The target is a group-specific protein from Bacillaceae, with the sequence: MSTEKEAVGEYIRNLQGKGFQFKEDAIGFIYFGMDYANANEKLVKIAIEMTLKVQKRFDGSFYLSLLETLKSENIQDKREAYQFIKQKQLL

The starting design is a 67-residue minibinder, with the sequence: SNEDREKEIAALIKRARPYVKKNGVTMATLIEEYRRRRAASGRPDPDDDIHMDAFLSWVSAVIDSDQ

In silico complex, binder last:
């Protein structure tokens, strides 16, 4: 498991400690999307956070759609991602 | 095992990328199609997003049918 995947795992465990629920398939899907989109730790964290904010739960299809979109738009920081999502009226 | 599942996913991604590019789709649209078909075949659980093994099998079958 790569250093970036270890960091994503730590982030997920941190969210679980705060009471967010992640089913086993959800965690596997997070890593699937990370690999498929060739996304780094930072972008994956942004996509997870925004998914939870918009959907009020982890939604795998929303997560992957957002992750692919952020990657294709070359969005690399949280402030930029927030502006993009607001522009698309997802929040 | 975790290693076997990781190898299966990596192999599927290698096959999926050219399919997605060729057909002008995204993986997210494939996931939405899977969810739609699953809902049509049974009652969806509101908390049930994706069954990973079933999703991977379906994607593999879709790619194979394009051959």
């Amino acid at each position: 498991m790569s250093t970036e995947k270890e960091a994503v795992g730590e982030y997920i465990r941190n969210l679980q400690g705060k009471g967010f629920q992640f089913k086993e398939d959800a965690i596997g899907f997070i890593y699937f999307g990370m690999d498929y989109a060739n996304a780094n730790e930072k972008l994956v964290k942004i996509a997870i956070e925004m998914t939870l904010k918009v959907q009020k739960r982890f939604d795998g299809s929303f997560y992957l759609s957002l992750l692919e979109t952020l990657k294709s738009e070359n969005i690399q920081d949280k402030r930029e991602a927030y502006q993009f999502i607001k522009q698309k009226q997802l929040l | 095992s975790n290693e076997d599942r990781e190898k299966e996913i990596a192999a599927l991604i290698k096959r999926a990328r050219p399919y997605v590019k060729k057909n002008g789709v995204t993986m997210a649209t494939l996931i939405e199609e899977y969810r739609r078909r699953r809902a049509a075949s049974g009652r969806p659980d509101p908390d049930d997003d994706i069954h990973m093994d079933a999703f991977l099998s379906w994607v593999s079958a879709v790619i194979d049918s394009d051959q």

The site is a largely helical surface on which target Phe29, Phe32, Tyr36 and Leu64 form a hydrophobic patch, bordered by polar residues including Asp25, Asp35, Arg57, Asp59, Ser61 and Glu68. The binder meets it with three helices and a loop. All structures and effects on binding described here are computed, and are best read as plausible estimates rather than measurements. Each trial modifies the parent, meaning the best design so far, and is compared with it.

## Trial 1: Ile31→Glu

Ile31→Glu is predicted to weaken the interaction greatly. In the parent, Ile31 of helix 2 rests against target Phe29, Ser61 and Leu64, whereas the variant cannot be placed reliably on the target. The likely cause is the cost of burying a carboxylate among nonpolar side chains.

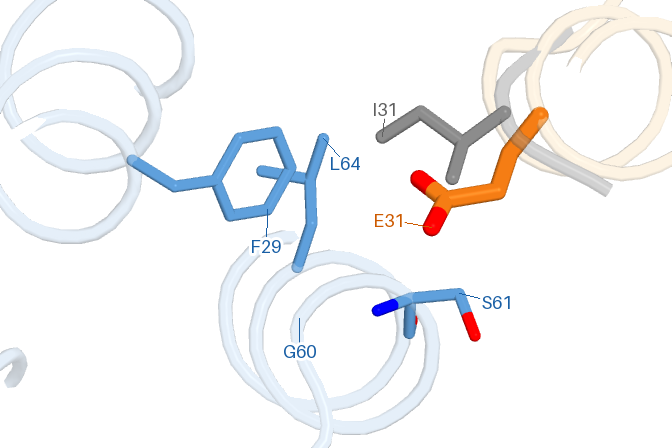
Ile31→Glu laid onto the parent's pose, with the old side chain in gray, the new in orange, and target Phe29, Gly60, Ser61 and Leu64 in blue. These views use one predicted model apiece and draw its polar contacts as dashes; a bond that most other predictions lack is treated as absent in the text.

## Trial 2: Ile31→Val

For predicted binding, Ile31→Val is highly beneficial. Valine keeps the contacts with target Phe29 and Ser61 but no longer reaches Leu64, while binder Leu56 replaces Ile9 against target Phe32. A smaller side chain that remains hydrophobic may let the helices settle more favorably. This variant becomes the parent.

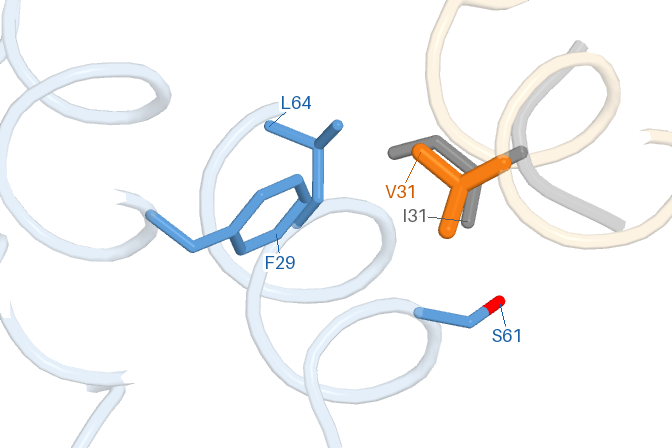
Ile31→Val beside target Phe29, Ser61 and Leu64.

## Trial 3: Ile50→Val

If Ile50→Val is introduced, the expected result is impaired binding. Either residue at this loop position lies against target Phe29, so the contacts do not explain the loss, although valine offers less nonpolar surface.

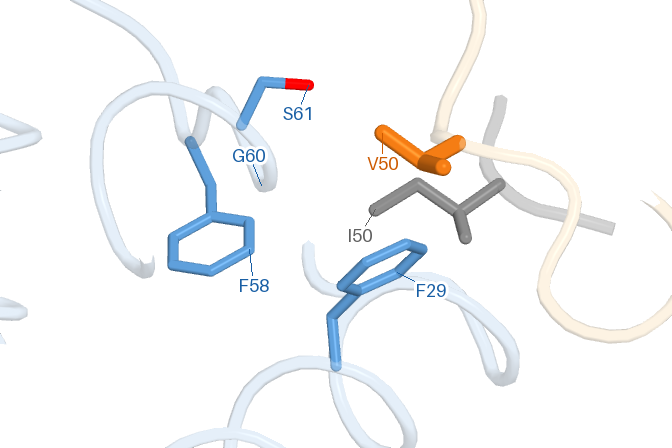
Ile50→Val beside target Phe29, Phe58, Gly60 and Ser61.

## Trial 4: Val25→Thr + Asp48→Gly

Here Val25→Thr + Asp48→Gly is examined, and modelled binding is enhanced. Binder position 25 makes no lasting target contact before or after. Loop position 48 exchanges a salt bridge to target Arg57 for a backbone-to-backbone hydrogen bond with target Gly60. Glycine's flexibility may allow this approach, but neither substitution is tested alone. Both are carried forward.

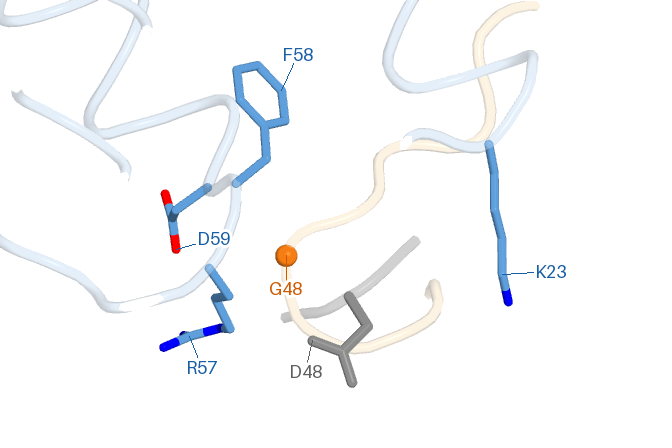
Asp48→Gly beside target Lys23, Arg57, Phe58 and Asp59.

## Trial 5: Met27→Val

The main point about Met27→Val is that it sharply weakens the predicted interaction. Met27, in helix 2, spans target Phe32, Tyr36 and Leu64, and its backbone hydrogen-bonds to target Glu68. With valine no dependable arrangement emerges, perhaps because a short, branched side chain cannot cover this patch.

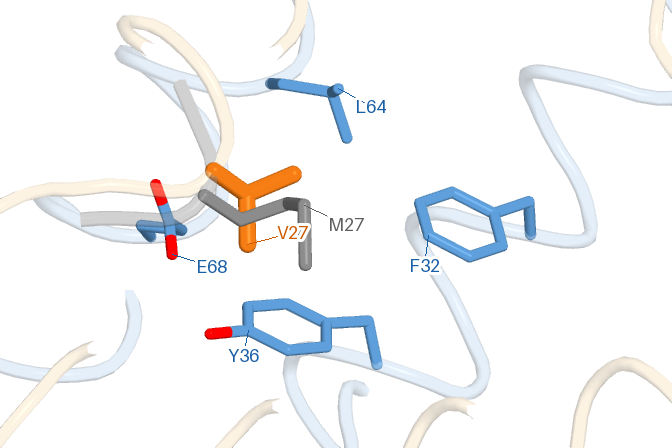
Met27→Val beside target Phe32, Tyr36, Leu64 and Glu68.

## Trial 6: Ser65→Ala

For computed binding, the binder substitution Ser65→Ala is essentially inconsequential. This helix 3 position has no stable contact with the target in either form, and the parent is retained.

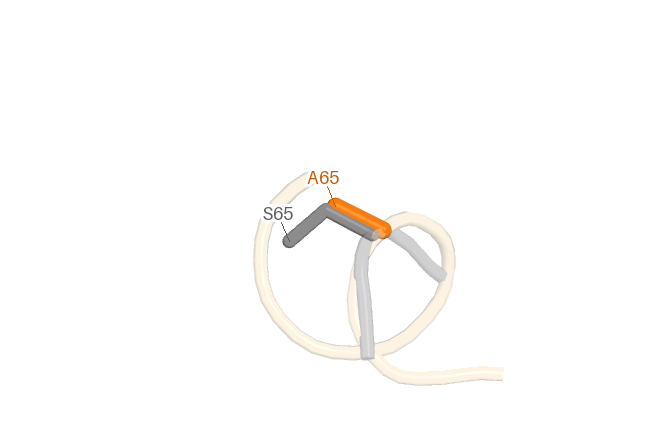
Ser65→Ala, with no target residue near enough to draw.

## Trial 7: Ala28→Arg + Gly48→Tyr

With Ala28→Arg + Gly48→Tyr, the prediction is severely impaired binding. In the parent, Ala28 sits against target Leu64 and Ser65, with its backbone bonded to Glu68, and Gly48 pairs with the backbone of target Gly60. The variant has no well-defined placement. Either bulky replacement could crowd a close approach, and their effects cannot be separated.

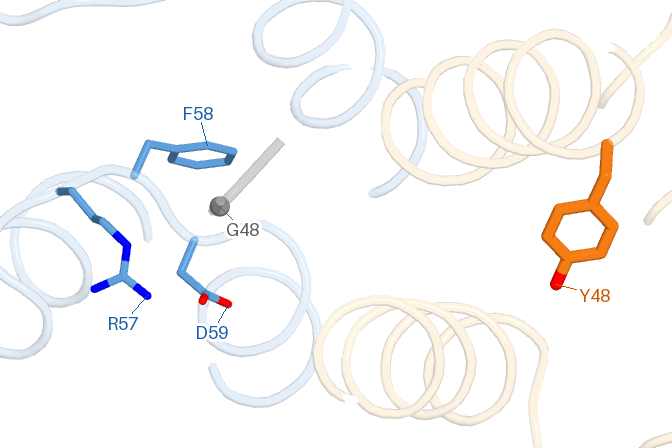
Gly48→Tyr laid onto the parent's pose, beside target Arg57, Phe58 and Asp59.

## Trial 8: Ile50→Val + Leu56→Glu

This trial examines Ile50→Val + Leu56→Glu, which diminishes predicted binding. Val50 retains target Phe29 but loses Gly60, and Glu56 gives up the leucine's contact with target Phe32. Among other shifts, binder Phe55 leaves target Phe29 and binder Asp47 gains a salt bridge to target Lys23. Because Ile50→Val alone is unfavorable in an earlier parent, the glutamate's share is uncertain.

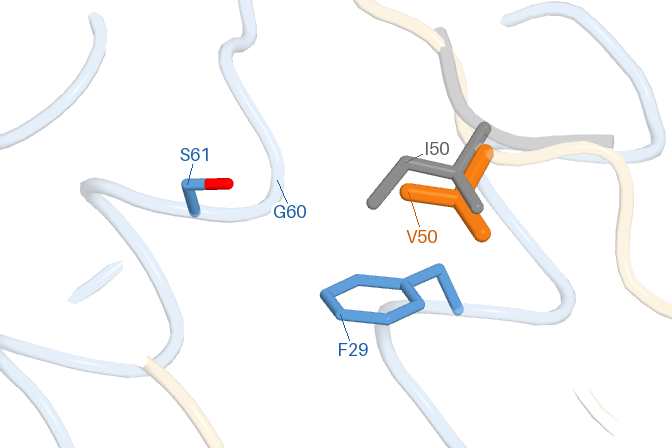
Ile50→Val beside target Phe29, Gly60 and Ser61.

## Trial 9: Asp47→Asn

Asp47→Asn leaves the modelled interaction about as strong as before. The neutral loop residue loses the salt bridge to target Arg57 and only grazes Lys23, while binder Arg17 gains a hydrogen bond to target Asn38. The bridge seems either dispensable or compensated for, and the substitution is not kept.

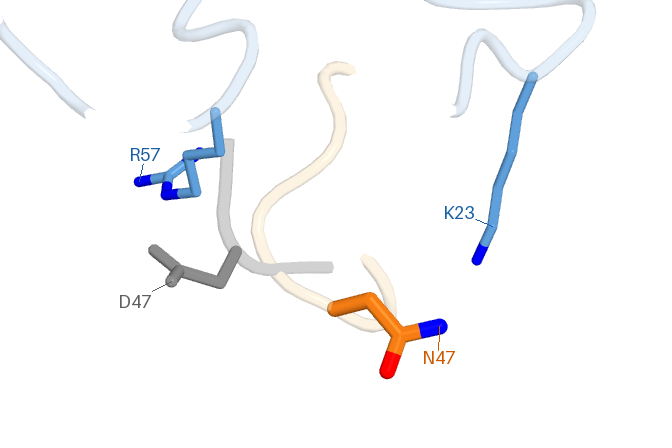
Asp47→Asn beside target Lys23 and Arg57.

## Trial 10: Thr26→Arg + Met52→Asn

For predicted binding, Thr26→Arg + Met52→Asn is very harmful. Arg26 turns a marginal contact with target Glu68 into a salt bridge. However, Met52 of helix 3 covers target Asp25, Gly28 and Phe29, with a backbone hydrogen bond to Asp25, whereas Asn52 merely brushes Glu24 and Gly28. Binder Glu32 also loses its bond to target Ser61. Lost packing plausibly outweighs the new charge pair, though neither substitution is isolated.

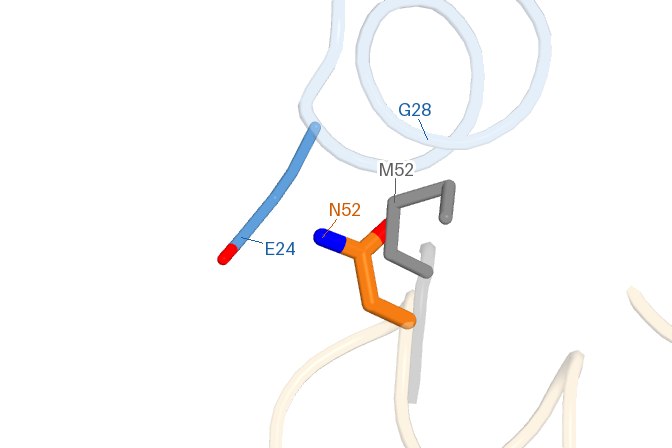
Met52→Asn, with the parent laid onto the new pose, beside target Glu24 and Gly28.

## Trial 11: Val20→Tyr + Met27→Ser

If Val20→Tyr + Met27→Ser is introduced, binding is expected to suffer greatly. Tyr20, in helix 1, engages target Tyr36 more fully than valine does, and Ser27 adds a hydrogen bond to target Glu68 but loses Leu64. The binder shifts, and its Arg17 releases the backbone of target Asp35 and Tyr36. The result fits a need for length at position 27, although the tyrosine may contribute.

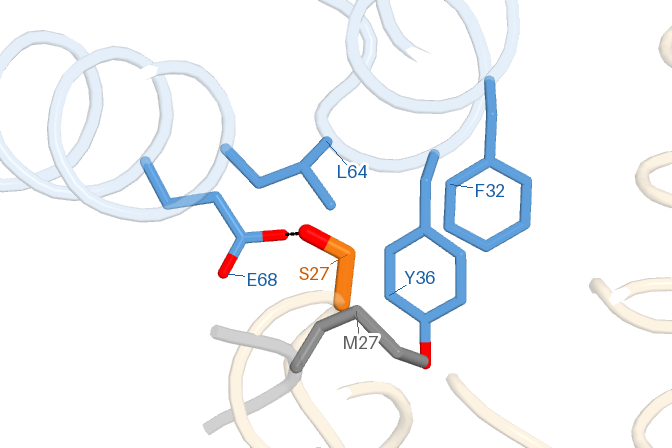
Met27→Ser beside target Phe32, Tyr36, Leu64 and Glu68.

## Trial 12: Glu32→His

Here Glu32→His is examined, and computed binding is largely unaffected. Histidine at this helix 2 position loses the glutamate's packing and hydrogen bond with target Ser61. Binder Arg35 bonds to that serine instead, which may compensate. The parent is unchanged.

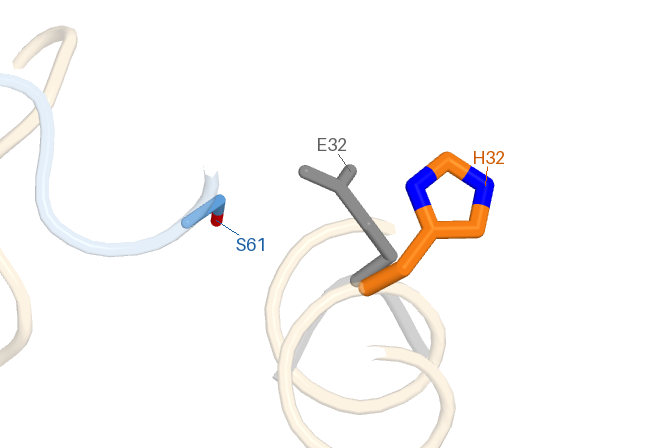
Glu32→His beside target Ser61.

## Trial 13: Met27→Ile + Ile50→Leu

The pair Met27→Ile + Ile50→Leu greatly weakens the predicted interaction. Ile27 keeps target Phe32 and Tyr36 but loses Leu64 and the backbone bond to Glu68, while Leu50 keeps target Phe29 but loses Gly60. Binder Met52 gains contact with target Phe32. Since both replacements remain hydrophobic, shape appears to matter at one or both positions.

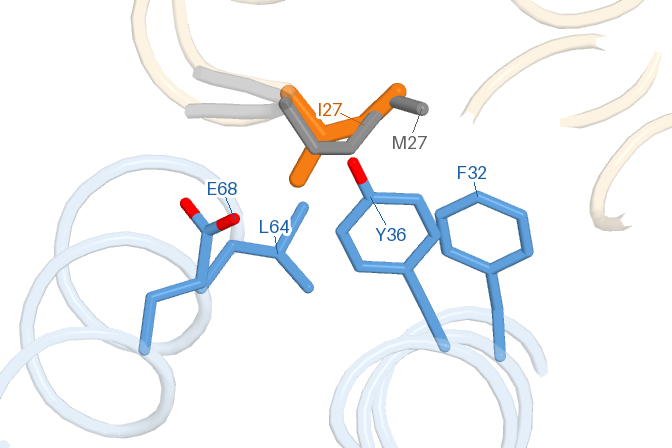
Met27→Ile beside target Phe32, Tyr36, Leu64 and Glu68.

## Trial 14: Val59→Leu

For modelled binding, Val59→Leu is beneficial. Val59, in helix 3, has no persistent target contact, whereas the longer leucine just reaches target Phe32. Binder Arg35 also gains a hydrogen bond to target Ser61. Leucine may fill out the edge of the hydrophobic interface, though so light a contact is an incomplete explanation. This variant becomes the parent.

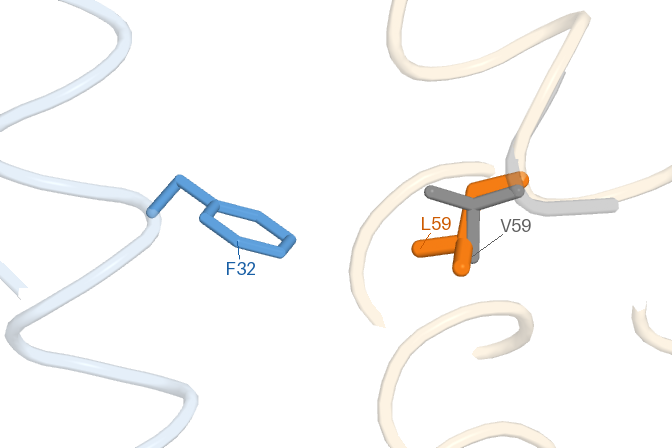
Val59→Leu beside target Phe32.

## Trial 15: Met27→Val

If Met27→Val is introduced into the new parent, the prediction is again severe impairment. Val27 touches target Phe32 and Tyr36 but loses Leu64 and the backbone bond to Glu68. Binder Arg35 and Gly48 also lose their hydrogen bonds to the target, while Asp47 and Met52 gain contacts. Valine, isoleucine and serine all miss target Leu64, suggesting that methionine's reach is what suits this position.

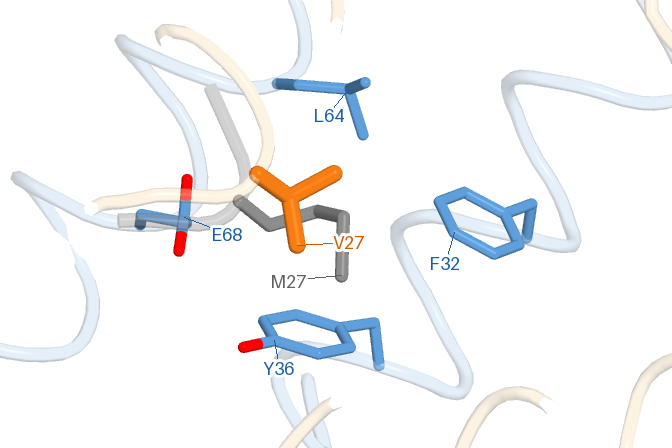
Met27→Val beside target Phe32, Tyr36, Leu64 and Glu68.

## Trial 16: Leu59→Glu

This trial examines Leu59→Glu, which strongly diminishes expected binding. Although Leu59 only skims target Phe32, the variant yields no trustworthy complex. A charge may be poorly tolerated beside the aromatic patch, or may disturb the binder's own packing.

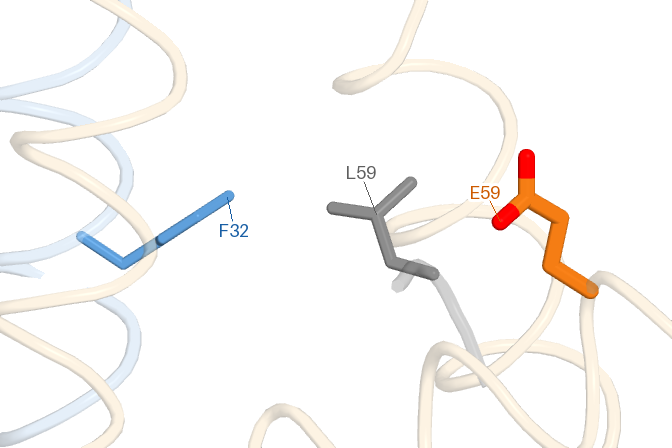
Leu59→Glu laid onto the parent's pose, beside target Phe32.

## Trial 17: Phe55→Asp

The essential point about Phe55→Asp is that it drastically weakens the computed interaction. Phe55, in helix 3, lies against target Phe29 and Phe32, and with aspartate the binder's position becomes uncertain. The substitution probably both removes aromatic packing and puts a charge in nonpolar surroundings.

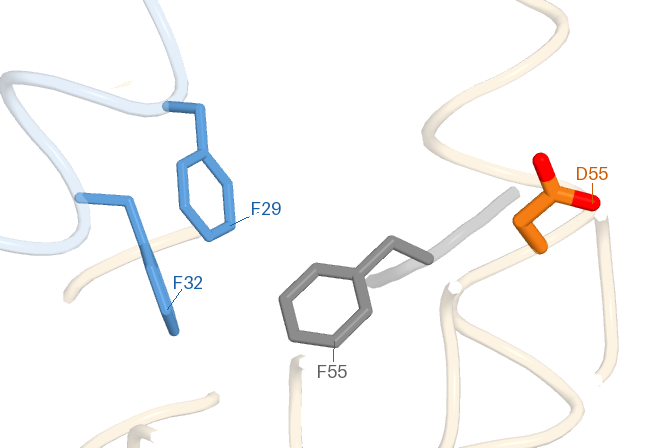
Phe55→Asp laid onto the parent's pose, beside target Phe29 and Phe32.

## Trial 18: Asp49→Glu

For predicted binding, Asp49→Glu makes little difference. Loop residue Asp49 lightly contacts target Lys23, Ala26 and Phe58, whereas the longer glutamate rests on Lys23. The charge is conserved and the added reach apparently offers little, so the parent is retained.

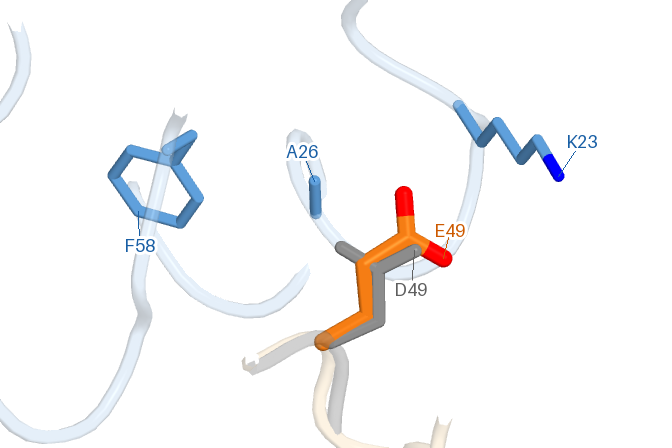
Asp49→Glu beside target Lys23, Ala26 and Phe58.

## What the predictions favor

The best design comes from trial 14. It carries Val25→Thr + Ile31→Val + Asp48→Gly + Val59→Leu and is predicted to bind far better than the starting design.

Its sequence is: SNEDREKEIAALIKRARPYVKKNGTTMATLVEEYRRRRAASGRPDPDGDIHMDAFLSWLSAVIDSDQ

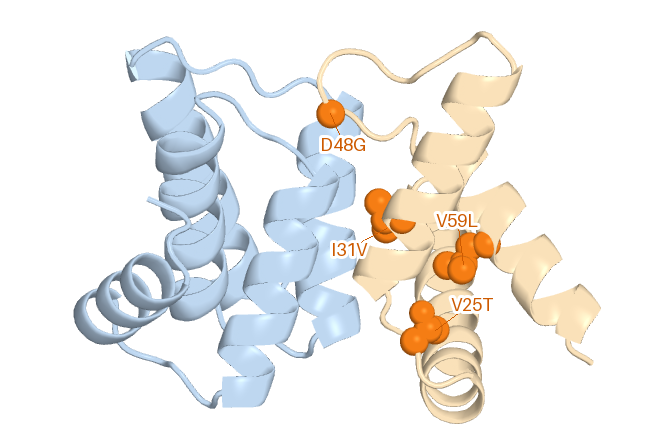
The final complex, with the target in pale blue, the binder in pale orange, and side chains that differ from the start as orange spheres.

The predictions favor closely fitted hydrophobic coverage of target Phe29, Phe32, Tyr36 and Leu64. On the binder, this means a long, flexible methionine at 27, a compact valine at 31, isoleucine at 50, an aromatic ring at 55 and leucine at 59, supported by Ile13, Met52 and Leu56. Small residues appear to suit positions 28 and 48, where the backbone bonds to the target, although that evidence comes from paired substitutions.

Around this core, binder Arg17 bonds to the backbone of target Asp35 and Tyr36, and binder Arg35 engages target Asp59 and Ser61. Binder positions 32, 47, 49 and 65 tolerate the replacements tried. The predictions argue against acidic side chains at 31, 55 and 59, against shortening residue 27 or 50, and, more tentatively, against trading hydrophobic packing for polar contacts at the rim.